The target is an HTH domain-containing protein from Haloarchaeobius, possibly a single domain of it: MAPTDSHPTDTRTAELWVRSHSPFGAAPERATVLDSLETLEEAGYFDDVAARLWGKRVGLSTMAARTEEGTEILDRVTDFRTWAERNDATIDQFFEKRMMDSQLVNESYLVQELPTLALAEYENGEVVHVAPCIIDGTLQTVEDRVATIEADAEGEIAQRELAPASVR

The binder is a nanobody that starts as: DVQLVESGGGLVQPGGSLRLSCAASESILKGSALAWYRQGPGEQRELVAVISRKGGTGYADSVKGRFTISRDNAKNMVYLLMSNLRPEDTAVYYCNRLFRTPWGQGTQVTVSS

The target site spans a helix running through Arg30, Ala31, Leu34, Asp35, Glu38, Glu41 and Glu42, a strand from Asp48 to Leu53, and neighbors including Val18, Ser20 and Glu69.

All structures and binding effects here are computed, not measured. Residues are numbered sequentially along each chain, without an antibody scheme. Each step alters the parent sequence, meaning the best design so far.

## Arginine at 99

What does p.Phe99Arg do in the nanobody's CDR3? The starting design cannot be placed reliably on the target, so Phe99 has no known partners. Predicted affinity falls. The placement stays uncertain, leaving no contacts to explain why.

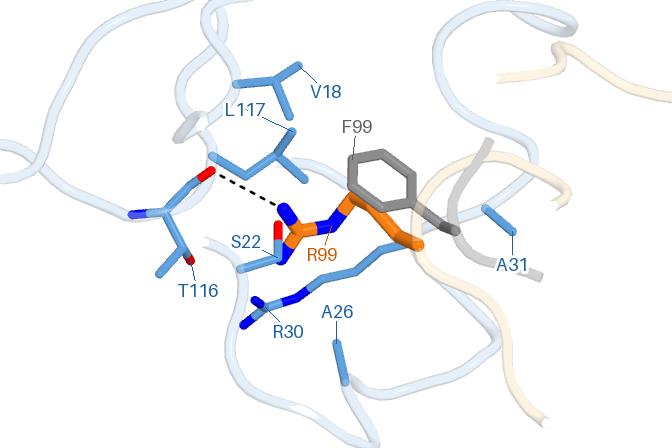
The p.Phe99Arg site, with the old side chain gray, the new one orange and target residues, including Val18, Arg30 and Ala31, blue. Throughout, dashed lines are the polar contacts of just the one model drawn; the text follows the consensus of the predictions, so the two can differ.

## Leucine at 99

How does p.Phe99Leu fare on the same unsettled parent sequence? Computed binding goes down, again without a trustworthy docking position. Leucine keeps the hydrophobic character, so the ring's size or shape may matter.

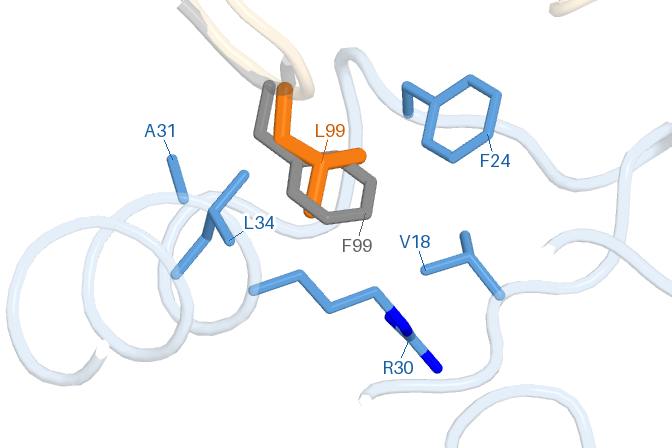
The p.Phe99Leu site near target Val18, Phe24 and Leu34, with the old binder overlaid on the new pose.

## Histidine at 100

What happens with p.Arg100His, at a neighboring residue whose contacts are equally uncertain? Predicted affinity rises, and this becomes the parent sequence. The nanobody now has a credible position, with His100 resting on target Ala31. A compact, mostly neutral ring may suit that small nonpolar surface better than a long, charged chain.

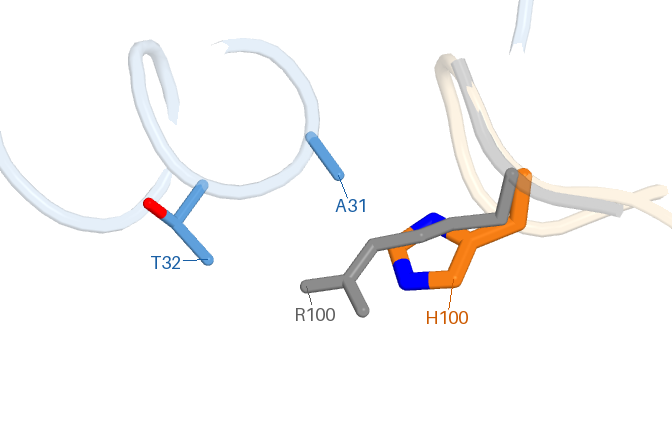
The p.Arg100His site beside target Ala31 and Thr32.

## Histidine at 32

In CDR1, Ser32 only grazes target Asp35, so what does p.Ser32His change? The replacement is predicted to stabilize the complex and is kept. His32 lies against Asp35 and hydrogen-bonds to it, while binder Phe99 picks up target Leu117. Histidine probably reaches the carboxylate more easily than the short serine.

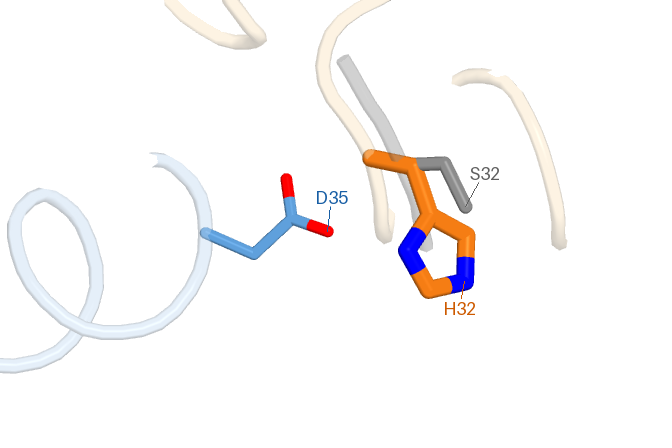
The p.Ser32His site with target Asp35.

## Arginine at 50

What follows from p.Val50Arg in CDR2, where valine lightly touches target Leu34, Ala51 and Leu53? Predicted affinity is far lower, and the docking becomes unreliable. A long, charged side chain is probably hard to bury against this hydrophobic patch.

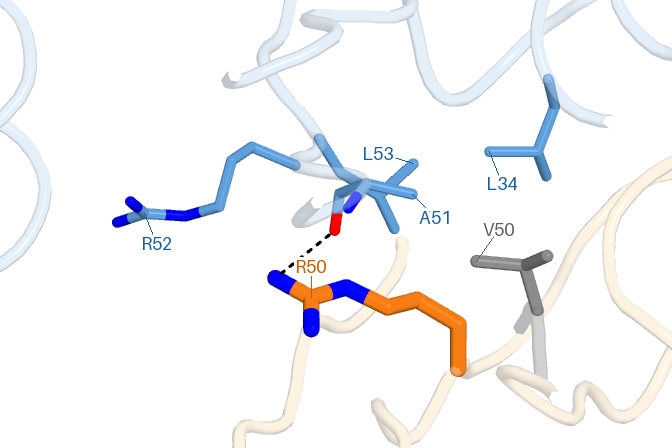
The p.Val50Arg site among target Leu34, Ala51, Arg52 and Leu53.

## Phenylalanine at 59

Binder Tyr59 brushes target Leu53; what comes of removing its hydroxyl with p.Tyr59Phe? Computed binding goes down sharply. Phe59 makes the same faint contact, so the interface does not explain the loss. The hydroxyl might support the nanobody's own structure.

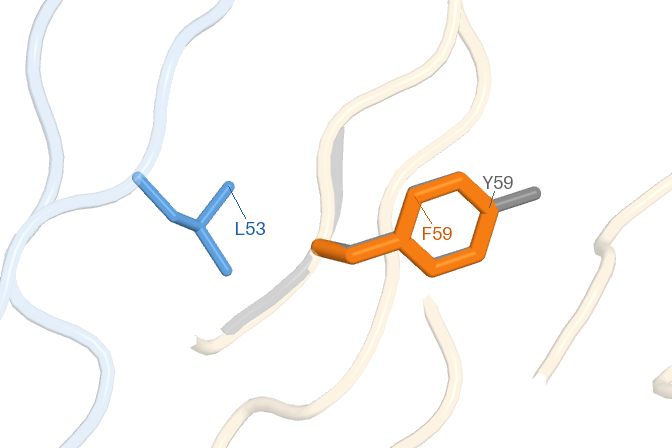
The p.Tyr59Phe site next to target Leu53.

## Tyrosine at 52

What about p.Ser52Tyr, which enlarges a residue that hydrogen-bonds to target Glu38? It is predicted to destabilize the complex severely, and no dependable binding arrangement remains. Tyrosine also carries a hydroxyl, but on a bulky ring that likely cannot fit where serine sits.

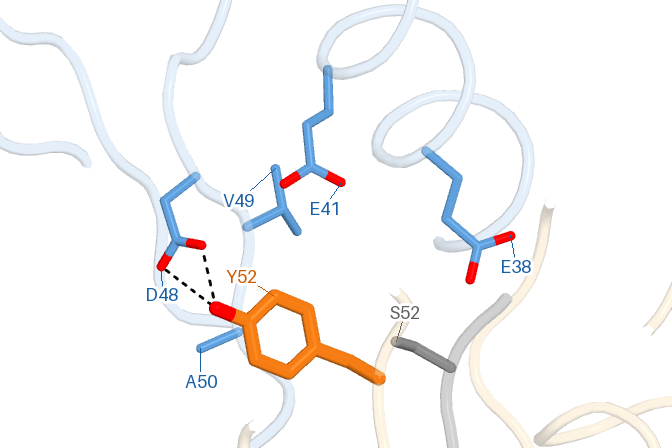
The p.Ser52Tyr site near target Glu38, Glu41 and Val49.

## Asparagine at 54

Lys54 makes glancing contact with target Glu38 and Glu41, so how does the neutral p.Lys54Asn compare? Predicted affinity is lower. Asn54 does lean on Glu38 and hydrogen-bond to Glu41, and binder Asp61 meets target Glu69. However, binder Lys64 loses its salt bridge to Glu69, and His32 no longer sits snugly on target Asp35. Those losses, plus the removal of a positive charge near acidic residues, may outweigh the gains.

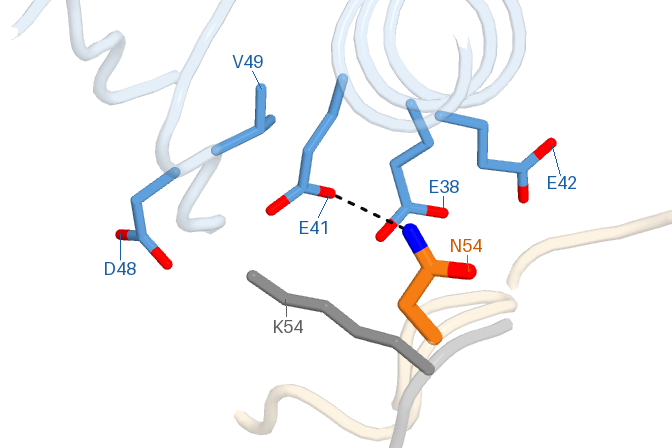
The p.Lys54Asn site with target Glu38, Glu41 and Glu42.

## Threonine at 31

What does p.Gly31Thr do at a glycine that skims target Asp35? Predicted affinity falls. Thr31 is no more engaged, and neighboring His32 loses its hydrogen bond to Asp35. The loop may rely on glycine's backbone freedom.

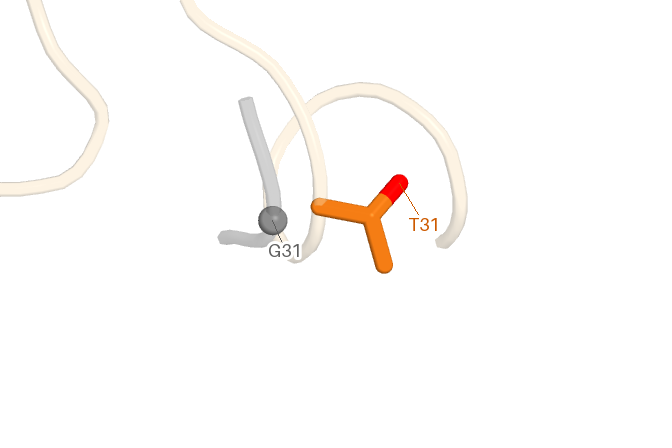
The p.Gly31Thr site, with no target residue close enough to draw.

## Tryptophan at 57

Binder Thr57 makes only slight contact with target Ala51; what is the effect of p.Thr57Trp? Computed binding goes down. The large ring adds no real packing, while binder Arg53 loses a backbone hydrogen bond to target Glu38 and Lys64 loses its salt bridge to target Glu69. The bulk may nudge the nanobody out of position.

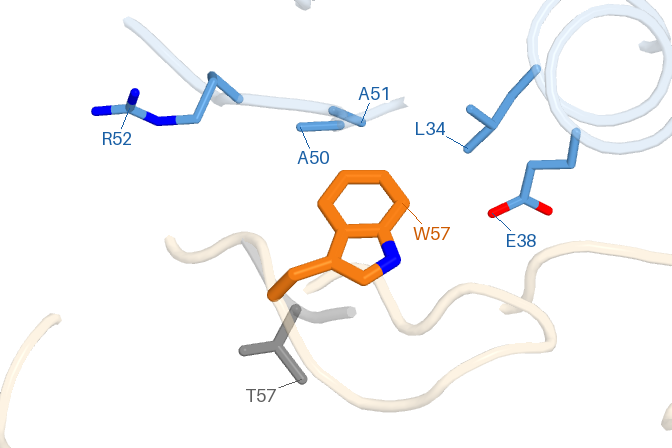
The p.Thr57Trp site near target Ala50, Ala51 and Arg52.

## Valine at 53

What happens with p.Arg53Val? The binder's arginine forms salt bridges to target Glu38 and Glu42 and hydrogen bonds to Thr39 and the backbone of Asp35 and Glu38. It also lies along Glu38, bonding to it through its own backbone. Predicted affinity falls steeply, and the nanobody's placement becomes uncertain. Valine offers neither the charge nor the side-chain donors that this network appears to need.

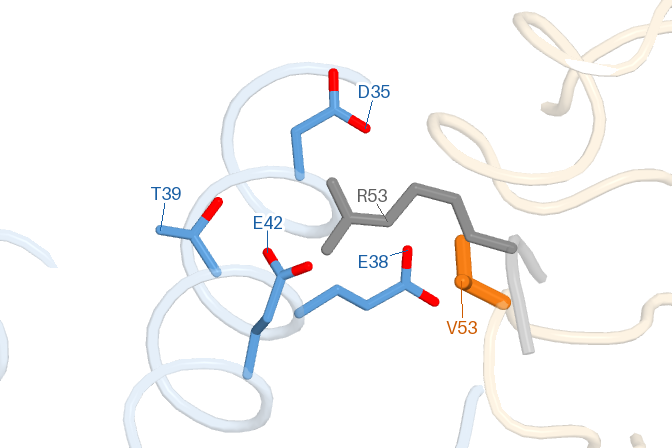
The p.Arg53Val site facing target Asp35, Glu38, Thr39 and Glu42.

## Leucine at 53

How does the longer p.Arg53Leu perform in that same polar network? Predicted affinity is again far lower, with no reliable docking. Together, the two replacements suggest that hydrophobic bulk cannot stand in for arginine's charged tip.

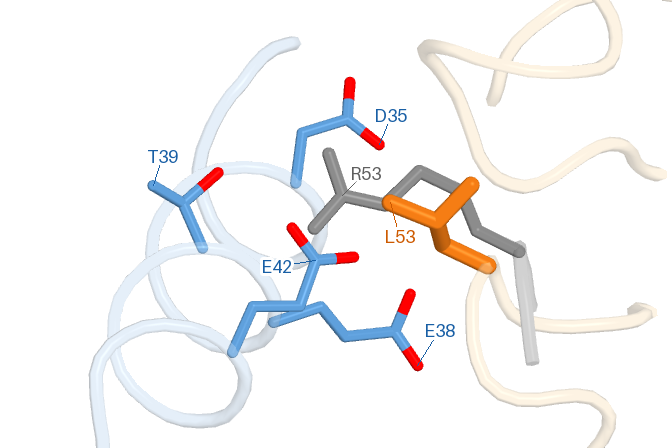
The p.Arg53Leu variant overlaid on the earlier pose, beside target Asp35, Glu38, Thr39 and Glu42.

## Serine at 58

What does p.Gly58Ser bring to a position that just brushes target Ala51 and Leu53? Computed binding goes up greatly, making this the new parent sequence. Ser58 nestles against target Arg52 and hydrogen-bonds to the backbone of Leu53.

The interface also rearranges. Binder His32 trades target Asp35 for a hydrogen bond to Glu38, Ala33 leaves target Leu34 and bonds to Glu38 through its backbone, and Val50 settles onto target Ala51. A small polar side chain seems to fasten CDR2 to the strand, with the wider shifts possibly contributing.

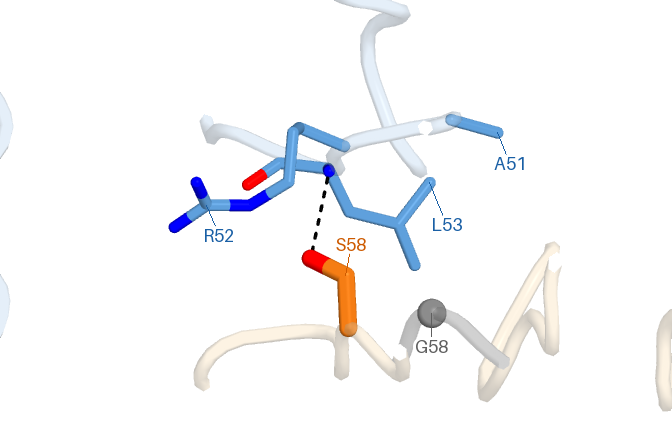
The p.Gly58Ser site along target Ala51, Arg52 and Leu53.

## Tyrosine at 58

With Ser58 against target Arg52 and bonded to the Leu53 backbone, what does p.Ser58Tyr do? It is predicted to destabilize the complex substantially. Tyr58 lies on target Ala50 and Ala51 instead, and the new contacts of binder His32, Ala33 and Val50 disappear. Binder Ser52 and Arg53 engage target Glu38, and Glu46 meets target Ser20, without making up the loss. The ring is probably too long to reproduce serine's backbone bond.

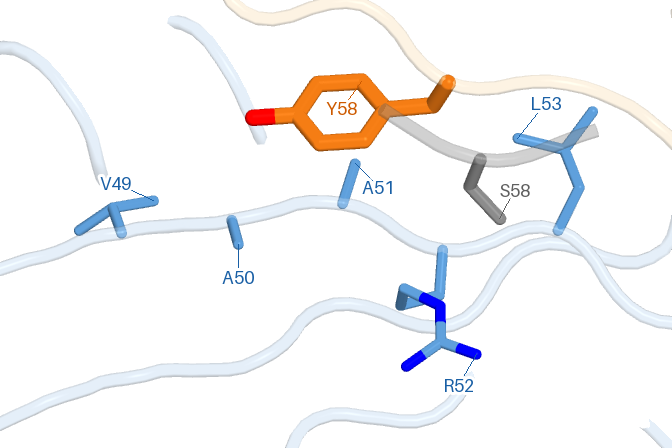
The p.Ser58Tyr site along the target strand from Val49 to Leu53.

## Lysine at 97

Binder Arg97 forms a salt bridge with target Asp35, so how does p.Arg97Lys compare? Predicted affinity is essentially unchanged, and the parent sequence stays. Lys97 finds no lasting partner, suggesting that the bridge contributes little or that a nearby positive charge is enough.

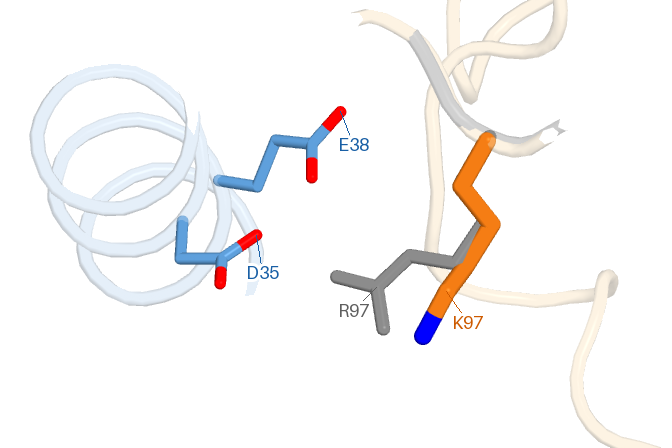
The p.Arg97Lys site near target Asp35 and Glu38.

## Methionine at 99

Phe99 now sits against target Val18, Arg30, Ala31 and Leu34; what does p.Phe99Met make of that patch? Predicted affinity is lower. Met99 keeps Arg30 and reaches target Leu117 but gives up the rest. Binder His32 and Ala33 shift from target Glu38 to Asp35, Ala33 returns to Leu34, and Val50 loosens from target Ala51. As with arginine and leucine, the likely shortcoming is the missing flat aromatic surface.

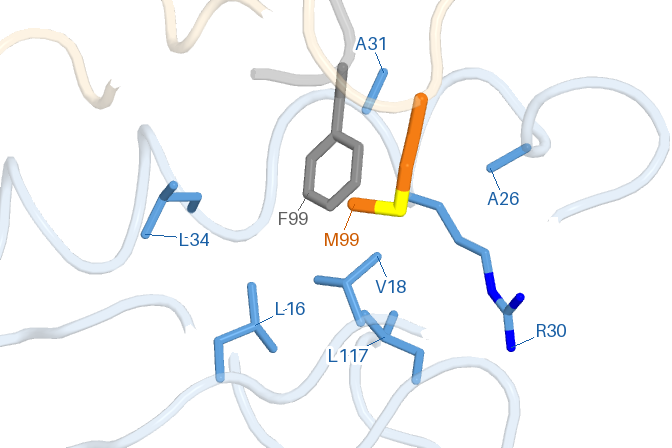
The p.Phe99Met site among target Val18, Arg30, Ala31, Leu34 and Leu117.

## Asparagine at 31

What about p.Gly31Asn, now that the glycine lies at the fringe of target Glu38? Predicted affinity falls. Asn31 only grazes target Asp35. Binder His32 slips back to Asp35 and Ala33 to target Leu34, both losing Glu38, and Val50 loses its hold on target Ala51. As with threonine, a side chain here seems to disturb the loop without adding a useful contact.

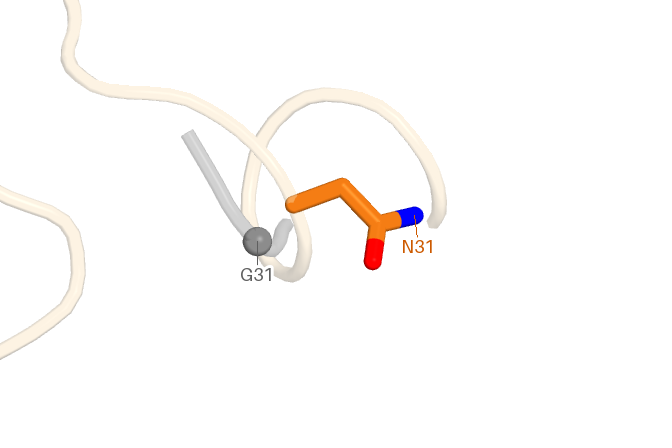
The p.Gly31Asn site, with the old binder overlaid on the new pose and no target residue close enough to draw.

## The resulting design

The best design carries p.Ser32His/p.Gly58Ser/p.Arg100His: DVQLVESGGGLVQPGGSLRLSCAASESILKGHALAWYRQGPGEQRELVAVISRKGGTSYADSVKGRFTISRDNAKNMVYLLMSNLRPEDTAVYYCNRLFHTPWGQGTQVTVSS

Its predicted affinity is far higher than that of the starting nanobody, and its interface is modelled with confidence.

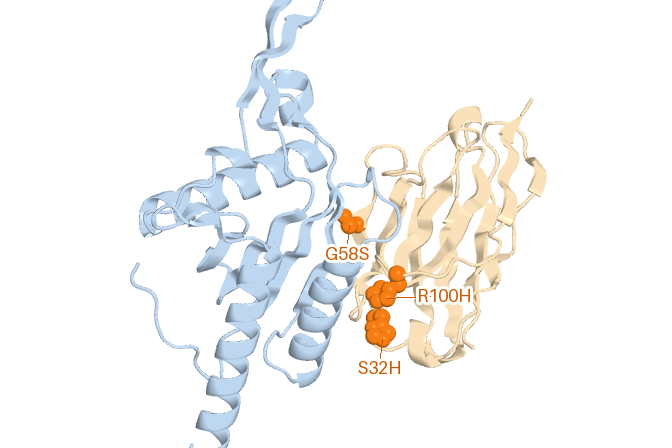
The whole final complex, with the target pale blue, the binder pale orange and side chains that differ from the start as orange spheres.

## What this target wants

Along the target's acidic helix, the predictions favor positive charges and hydrogen-bond donors. Binder Arg53 pairs with Glu41 and Glu42 in the final model, Lys54 lies against Glu41, and His32 and the Ala33 backbone bond to Glu38. At binder position 97, near target Asp35, arginine and lysine do about equally well.

Against the target strand, they favor compact side chains: serines at binder positions 52 and 58 to bond to the backbone, and Val50 to cover target Ala51 and Leu53. On the patch around target Val18, Ala31 and Leu34, they favor rings, with binder Phe99 covering it and His100 beside it on Ala31. Framework Leu47 adds a backbone bond to target Ser20, though no step tests it.

The predictions also favor keeping binder Gly31 and Tyr59. They argue against large aromatics at 52, 57 and 58, arginine at 50, non-aromatic residues at 99, and removing the positive charge at 53 or 54.